# Mutating an antibody Fv against the antitoxin PezA

The target was antitoxin PezA from Eubacteriales: MNNRIRELRKSLHLSQTEFAREIGLKQNAISYMEKNGSTVTEQNIKAICARFHVNEDWLRSGSGNMFLEYNRRQEEFFAVFGALSPILQDYLIKTARDLLDAQLKLQSFPGEASQ

The starting Fv, numbered sequentially along each chain: VH: EVQLVESGGGLIQPGGSLRLSCAASGLILISYYMSWVRQAPGKGLEWVSVIFTRGDTDYADSVKGRFTISRDNSKNTLYLQMNSLRAEDTAVYYCARQGSMLDSWGQGTLVTVSS VL: DIQMTQSPSSLSASVGDRVTITCQASQDIDDSLNWYQQKPGKAPKLLIYDATDLHTGVPSRFSGSGSGTDFTFTISSLQPEDIATYYCQQTYSDPLTFGQGTRLEIK

All structures and binding effects here were predicted from computer models, and none was measured.

## CDR-H2 and CDR-L1

The first mutant combined F to R at position 52 and D to Q at position 56, both in VH. F52 had packed against target E18 and R21, and D56 had formed a salt bridge with R21. Predicted binding decreased, and the model could not place the mutant with confidence. Removing an acid and adding a positive charge beside R21 may both have been unfavorable, but their effects could not be separated.

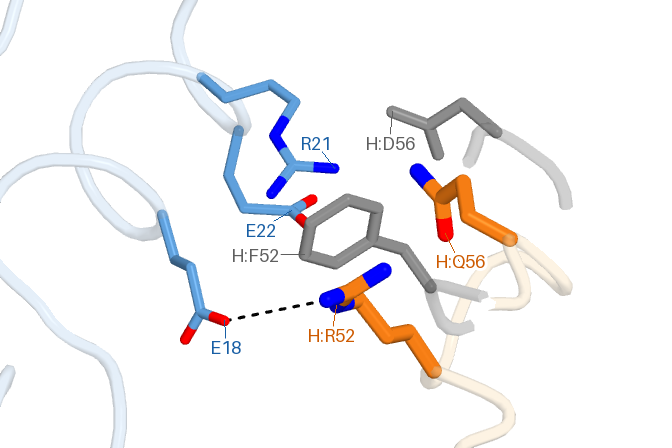
VH F to R at position 52 and D to Q at position 56 near target E18, R21 and E22, with old side chains gray, new ones orange and target residues blue. Throughout, dashed lines are the polar contacts of just the one model drawn; the text goes by what most predictions agree on, which may be fewer bonds.

Next came T to Q at position 53 of VH with S to Y at position 32 of VL. T53 had only grazed target E22 and R51, and S32 had no consistent contact. The pair hurt predicted binding. No reliable complex emerged, so crowding by either larger side chain was only a possibility.

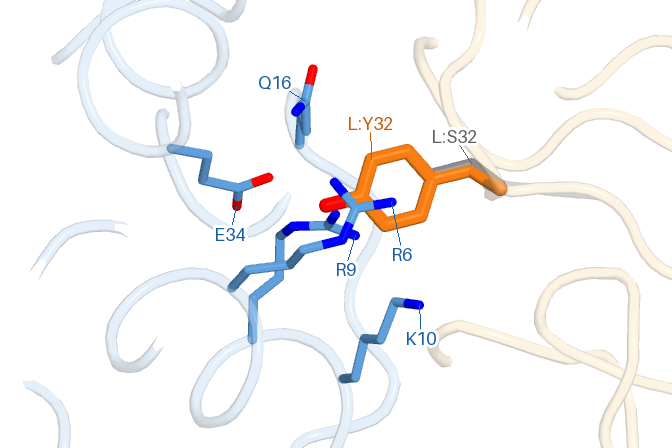
VL S to Y at position 32, overlaid on the earlier pose, with target R6, R9, K10, Q16 and E34.

## Around target Q16 and Q27

In VL, D to E at position 30 was paired with Y to I at position 92. D30 had made a salt bridge with target R6, while Y92 had packed on Q16 and Q27 and hydrogen bonded to Q27 and S31. The complex was predicted to be far tighter, and this mutant became the working design.

E30 kept the salt bridge and added hydrogen bonds to target Q16 and S31, despite lying near the like-charged E34. I92 retained the packing, and its backbone hydrogen bonded to target T17. The longer acid may have taken over the tyrosine's polar role at S31, though neither mutation was tested alone.

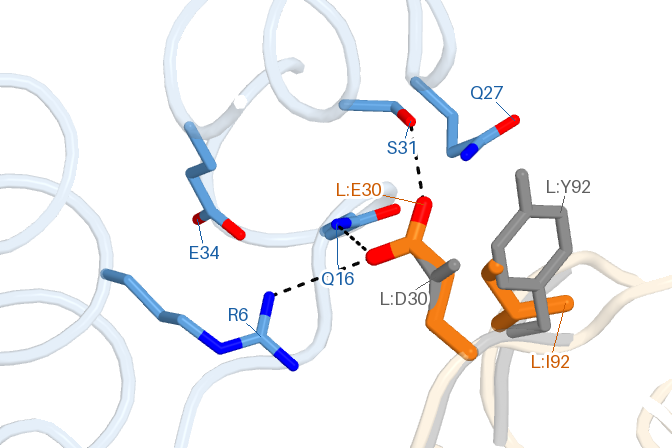
VL D to E at position 30 and Y to I at position 92, with the old binder overlaid on the new pose, near target R6, Q16, Q27, S31 and E34.

Another mutant carried I to E at position 28 of VH and I to S at position 92 of VL. I28 had rested against target R97, and I92 against Q16 and Q27. It was predicted to bind far less strongly than the working design. E28 found no stable partner, and S92 kept only the backbone bond to T17. Either loss of packing could have been responsible.

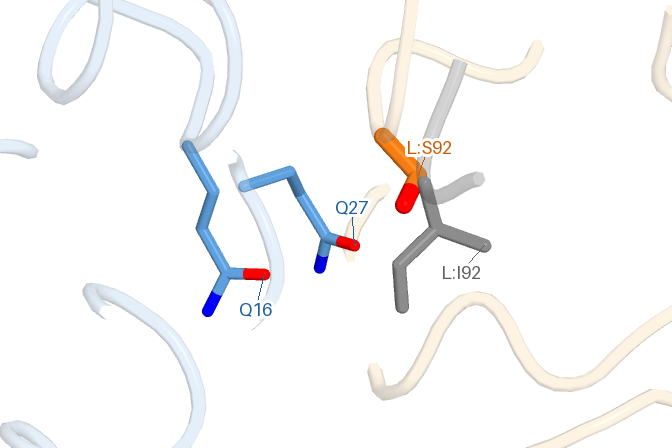
VL I to S at position 92, from the double mutant, beside target Q16 and Q27.

## CDR-L2 and CDR-L3

D to F at position 50 of VL replaced an acid that lay against target K10. Predicted binding fell sharply, and no dependable pose was found. A bulky, neutral ring was probably a poor substitute for a small carboxylate beside a lysine.

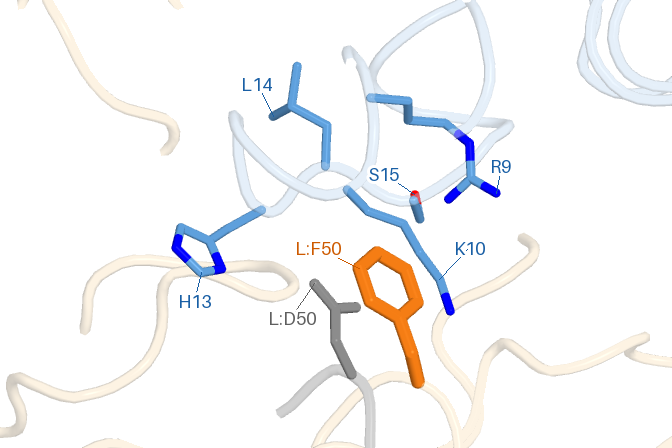
VL D to F at position 50, with target R9, K10, H13, L14 and S15.

I to S at position 92 of VL was then made alone, at the residue that packed on target Q16 and Q27 and bonded to T17. It badly hurt predicted binding. The backbone bond again survived while the packing disappeared, suggesting that serine was too small to cover the two glutamines. This mutation was enough to account for the earlier double mutant's decline, leaving the effect at VH position 28 unresolved.

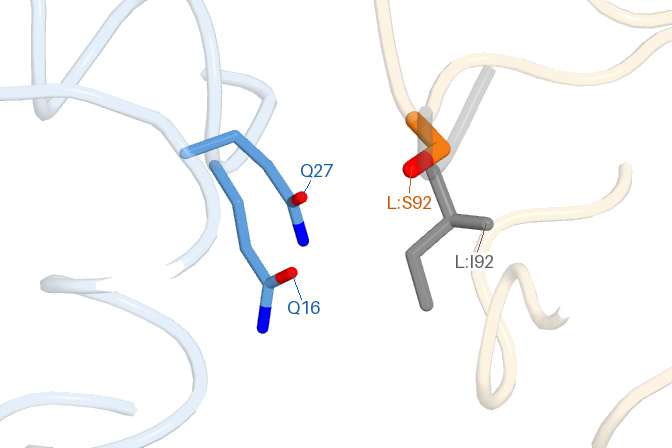
VL I to S at position 92 as a single mutation, beside target Q16 and Q27.

## CDR-H3 and the periphery

G to Y at position 99 of VH added a ring where glycine had just brushed target H13, S15 and E18. The modelled complex was less tight than the working design's. Y99 packed on target H13 and L14, and VL D94 gained contact with T17, but VL I92 lost its packing on Q27. Accommodating the ring may have shifted the Fv at a cost elsewhere.

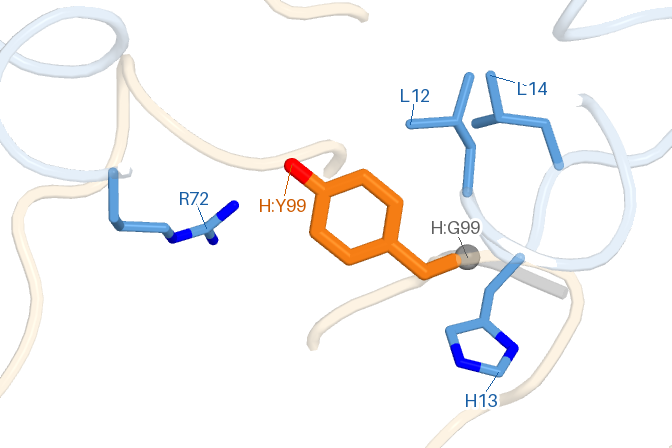
VH G to Y at position 99, with the old binder overlaid on the new pose, near target L12, H13, L14 and R72.

G to S at position 26 of VH came with Y to G at position 49 in the VL framework. Neither original residue had a lasting target contact. The mutant was predicted to bind about as strongly as the working design and was not kept. The new residues also made no steady contact, and the loss of packing by VH S100 and M101 on target H13 had no evident net cost.

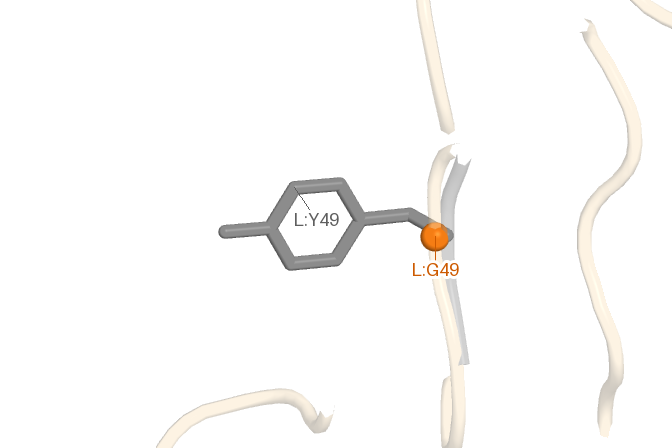
VL Y to G at position 49, with the old binder overlaid on the new pose and no target residue close enough to draw.

S to N at position 100 of VH altered a residue that packed on target H13 and L14 and hydrogen bonded to the H13 backbone through both its main chain and its side chain. Predicted binding was essentially unchanged, so serine stayed. N100 preserved the packing and the main-chain bond, which suggested that the hydroxyl's bond was dispensable.

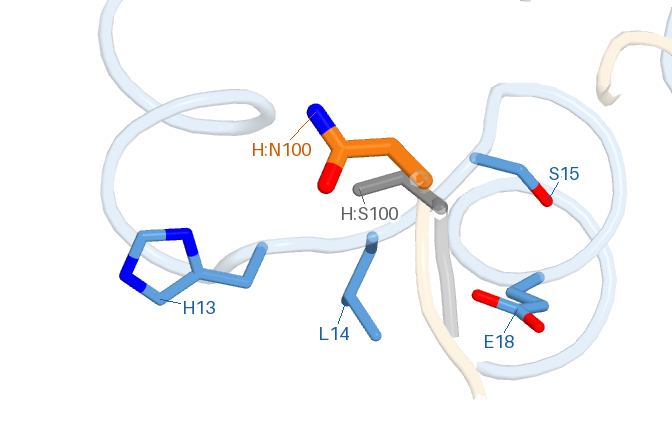
VH S to N at position 100, with target H13, L14, S15 and E18.

G to M at position 99 of VH put a flexible side chain where glycine had skimmed target H13, S15 and E18. This hurt predicted binding. M99 packed on H13 and VH D58 gained a salt bridge with target R21, but VL D50 lost its packing on K10. As with tyrosine, new local contact came with a loss elsewhere, so the loop may have depended on glycine's small size or backbone freedom.

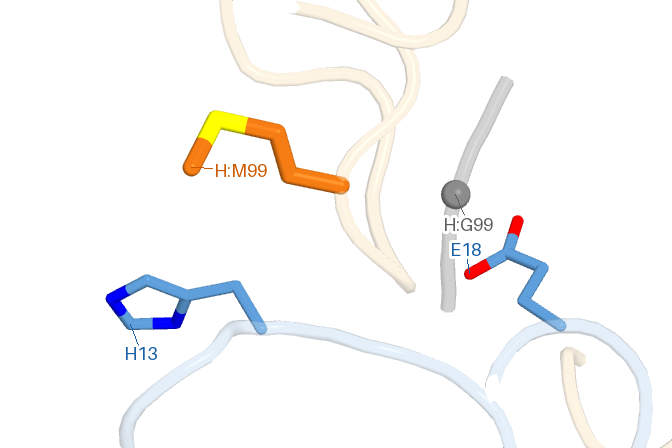
VH G to M at position 99, near target H13 and E18.

S to P at position 100 of VH again changed the serine that bonded to target H13 and packed on H13 and L14. The predicted complex was far less tight. P100 kept the packing but lost both hydrogen bonds. CDR-L3 also rearranged: VL I92 lost its contacts with target T17 and Q27, while new bonds formed from VL I92 to Q16, S93 to T17 and D94 to S15. Since asparagine had been tolerated, the likely problem was proline's constrained backbone and missing amide hydrogen.

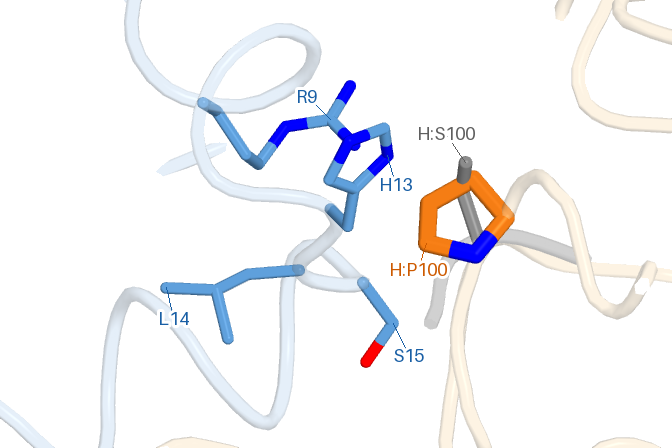
VH S to P at position 100, with the old binder overlaid on the new pose, near target R9, H13, L14 and S15.

## Along target S15 to R21

F to Y at position 52 of VH added a hydroxyl to the ring lying against target R21. The mutant was predicted to bind more strongly and became the working design. Y52 packed on R21 just as phenylalanine had, so the contacts did not explain the gain.

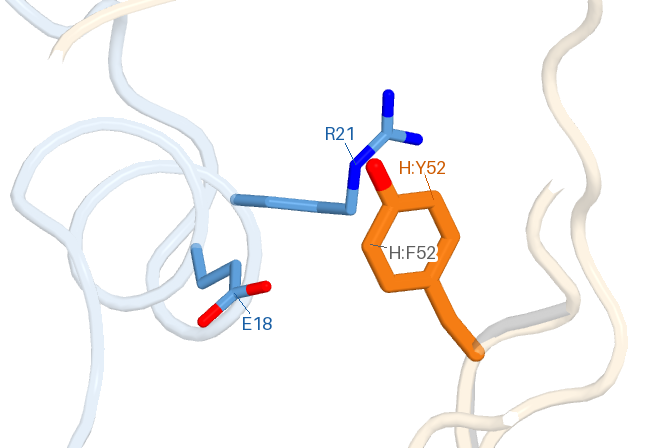
VH F to Y at position 52, with the old binder overlaid on the new pose, beside target E18 and R21.

Q to T at position 98 of VH shortened a side chain that hydrogen bonded to target E18. Predicted binding dropped steeply, and the mutant had no trustworthy placement. Threonine can donate a hydrogen bond, but it probably could not reach the carboxylate.

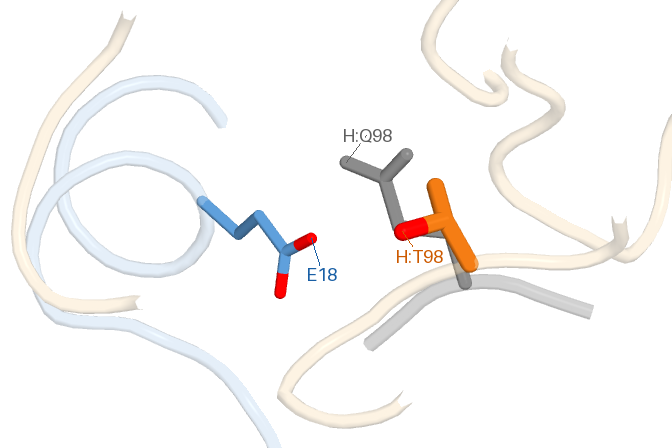
VH Q to T at position 98, beside target E18.

T to H at position 91 of VL enlarged a residue that had scarcely reached target S15. It helped predicted binding and was carried into the working design. H91 packed against S15, plausibly filling space that threonine had left open. VL D50 lost its packing on target K10, although the two were joined by a salt bridge.

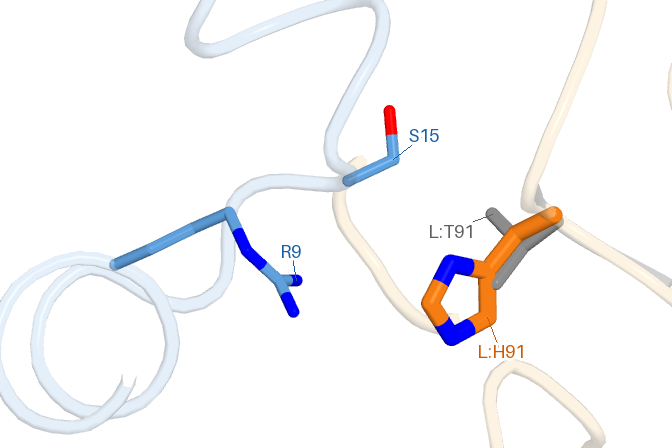
VL T to H at position 91, near target R9 and S15.

Y to Q at position 52 was combined with S to E at position 100, both in VH. Y52 had lain on target R21, and S100 had bonded to H13 and packed on H13 and L14. The predicted complex was much less tight, and its pose was uncertain. Losing the ring or bringing another acid near target E18 could each have contributed.

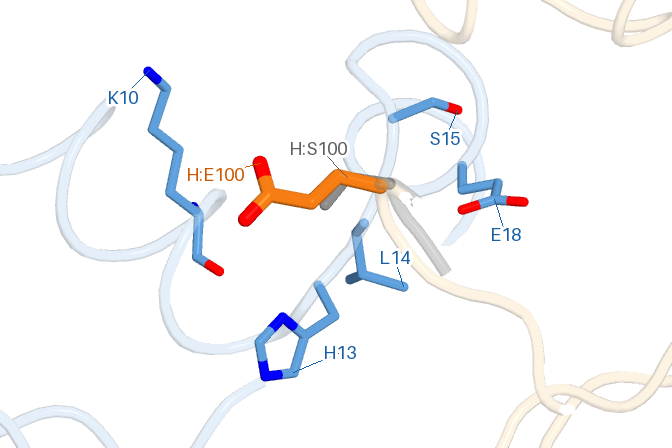
VH S to E at position 100, with target K10, H13, L14, S15 and E18.

## The whole interface

The best design carried F to Y at position 52 of VH and, in VL, D to E at position 30, T to H at position 91 and Y to I at position 92. Its interface was confidently modelled, and it was predicted to bind far more strongly than the starting Fv.

Its sequence was: VH: EVQLVESGGGLIQPGGSLRLSCAASGLILISYYMSWVRQAPGKGLEWVSVIYTRGDTDYADSVKGRFTISRDNSKNTLYLQMNSLRAEDTAVYYCARQGSMLDSWGQGTLVTVSS VL: DIQMTQSPSSLSASVGDRVTITCQASQDIEDSLNWYQQKPGKAPKLLIYDATDLHTGVPSRFSGSGSGTDFTFTISSLQPEDIATYYCQQHISDPLTFGQGTRLEIK

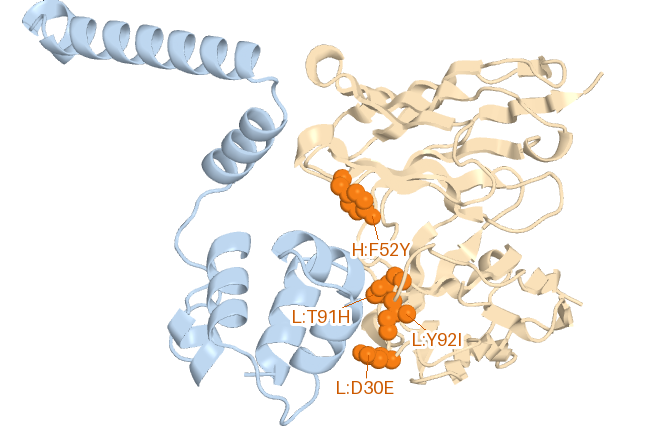
The final complex, with PezA pale blue, the Fv pale orange and side chains that differ from the start as orange spheres.

The predictions favored acids at VL positions 30, 31 and 50, facing target R6 and K10, with glutamate at 30 also reaching Q16 and S31. They favored histidine at VL position 91 against target S15 and a substantial nonpolar side chain, such as isoleucine, at 92 against Q27.

In VH, the favored arrangement met target R21 with tyrosine at position 52 and aspartate at 56, and reached E18 with the long amide of Q98. VH Y33 and R54 engaged target E22, though neither was varied. Against target H13, the models preferred glycine at VH position 99 and serine or asparagine at 100, with its main-chain hydrogen bond intact.

The predictions argued against bulk at VH position 99, proline at 100 and a shorter side chain at 98, and against phenylalanine at VL position 50 or serine at 92. Mutants without a ring at VH position 52 also fared poorly, although each carried a second mutation.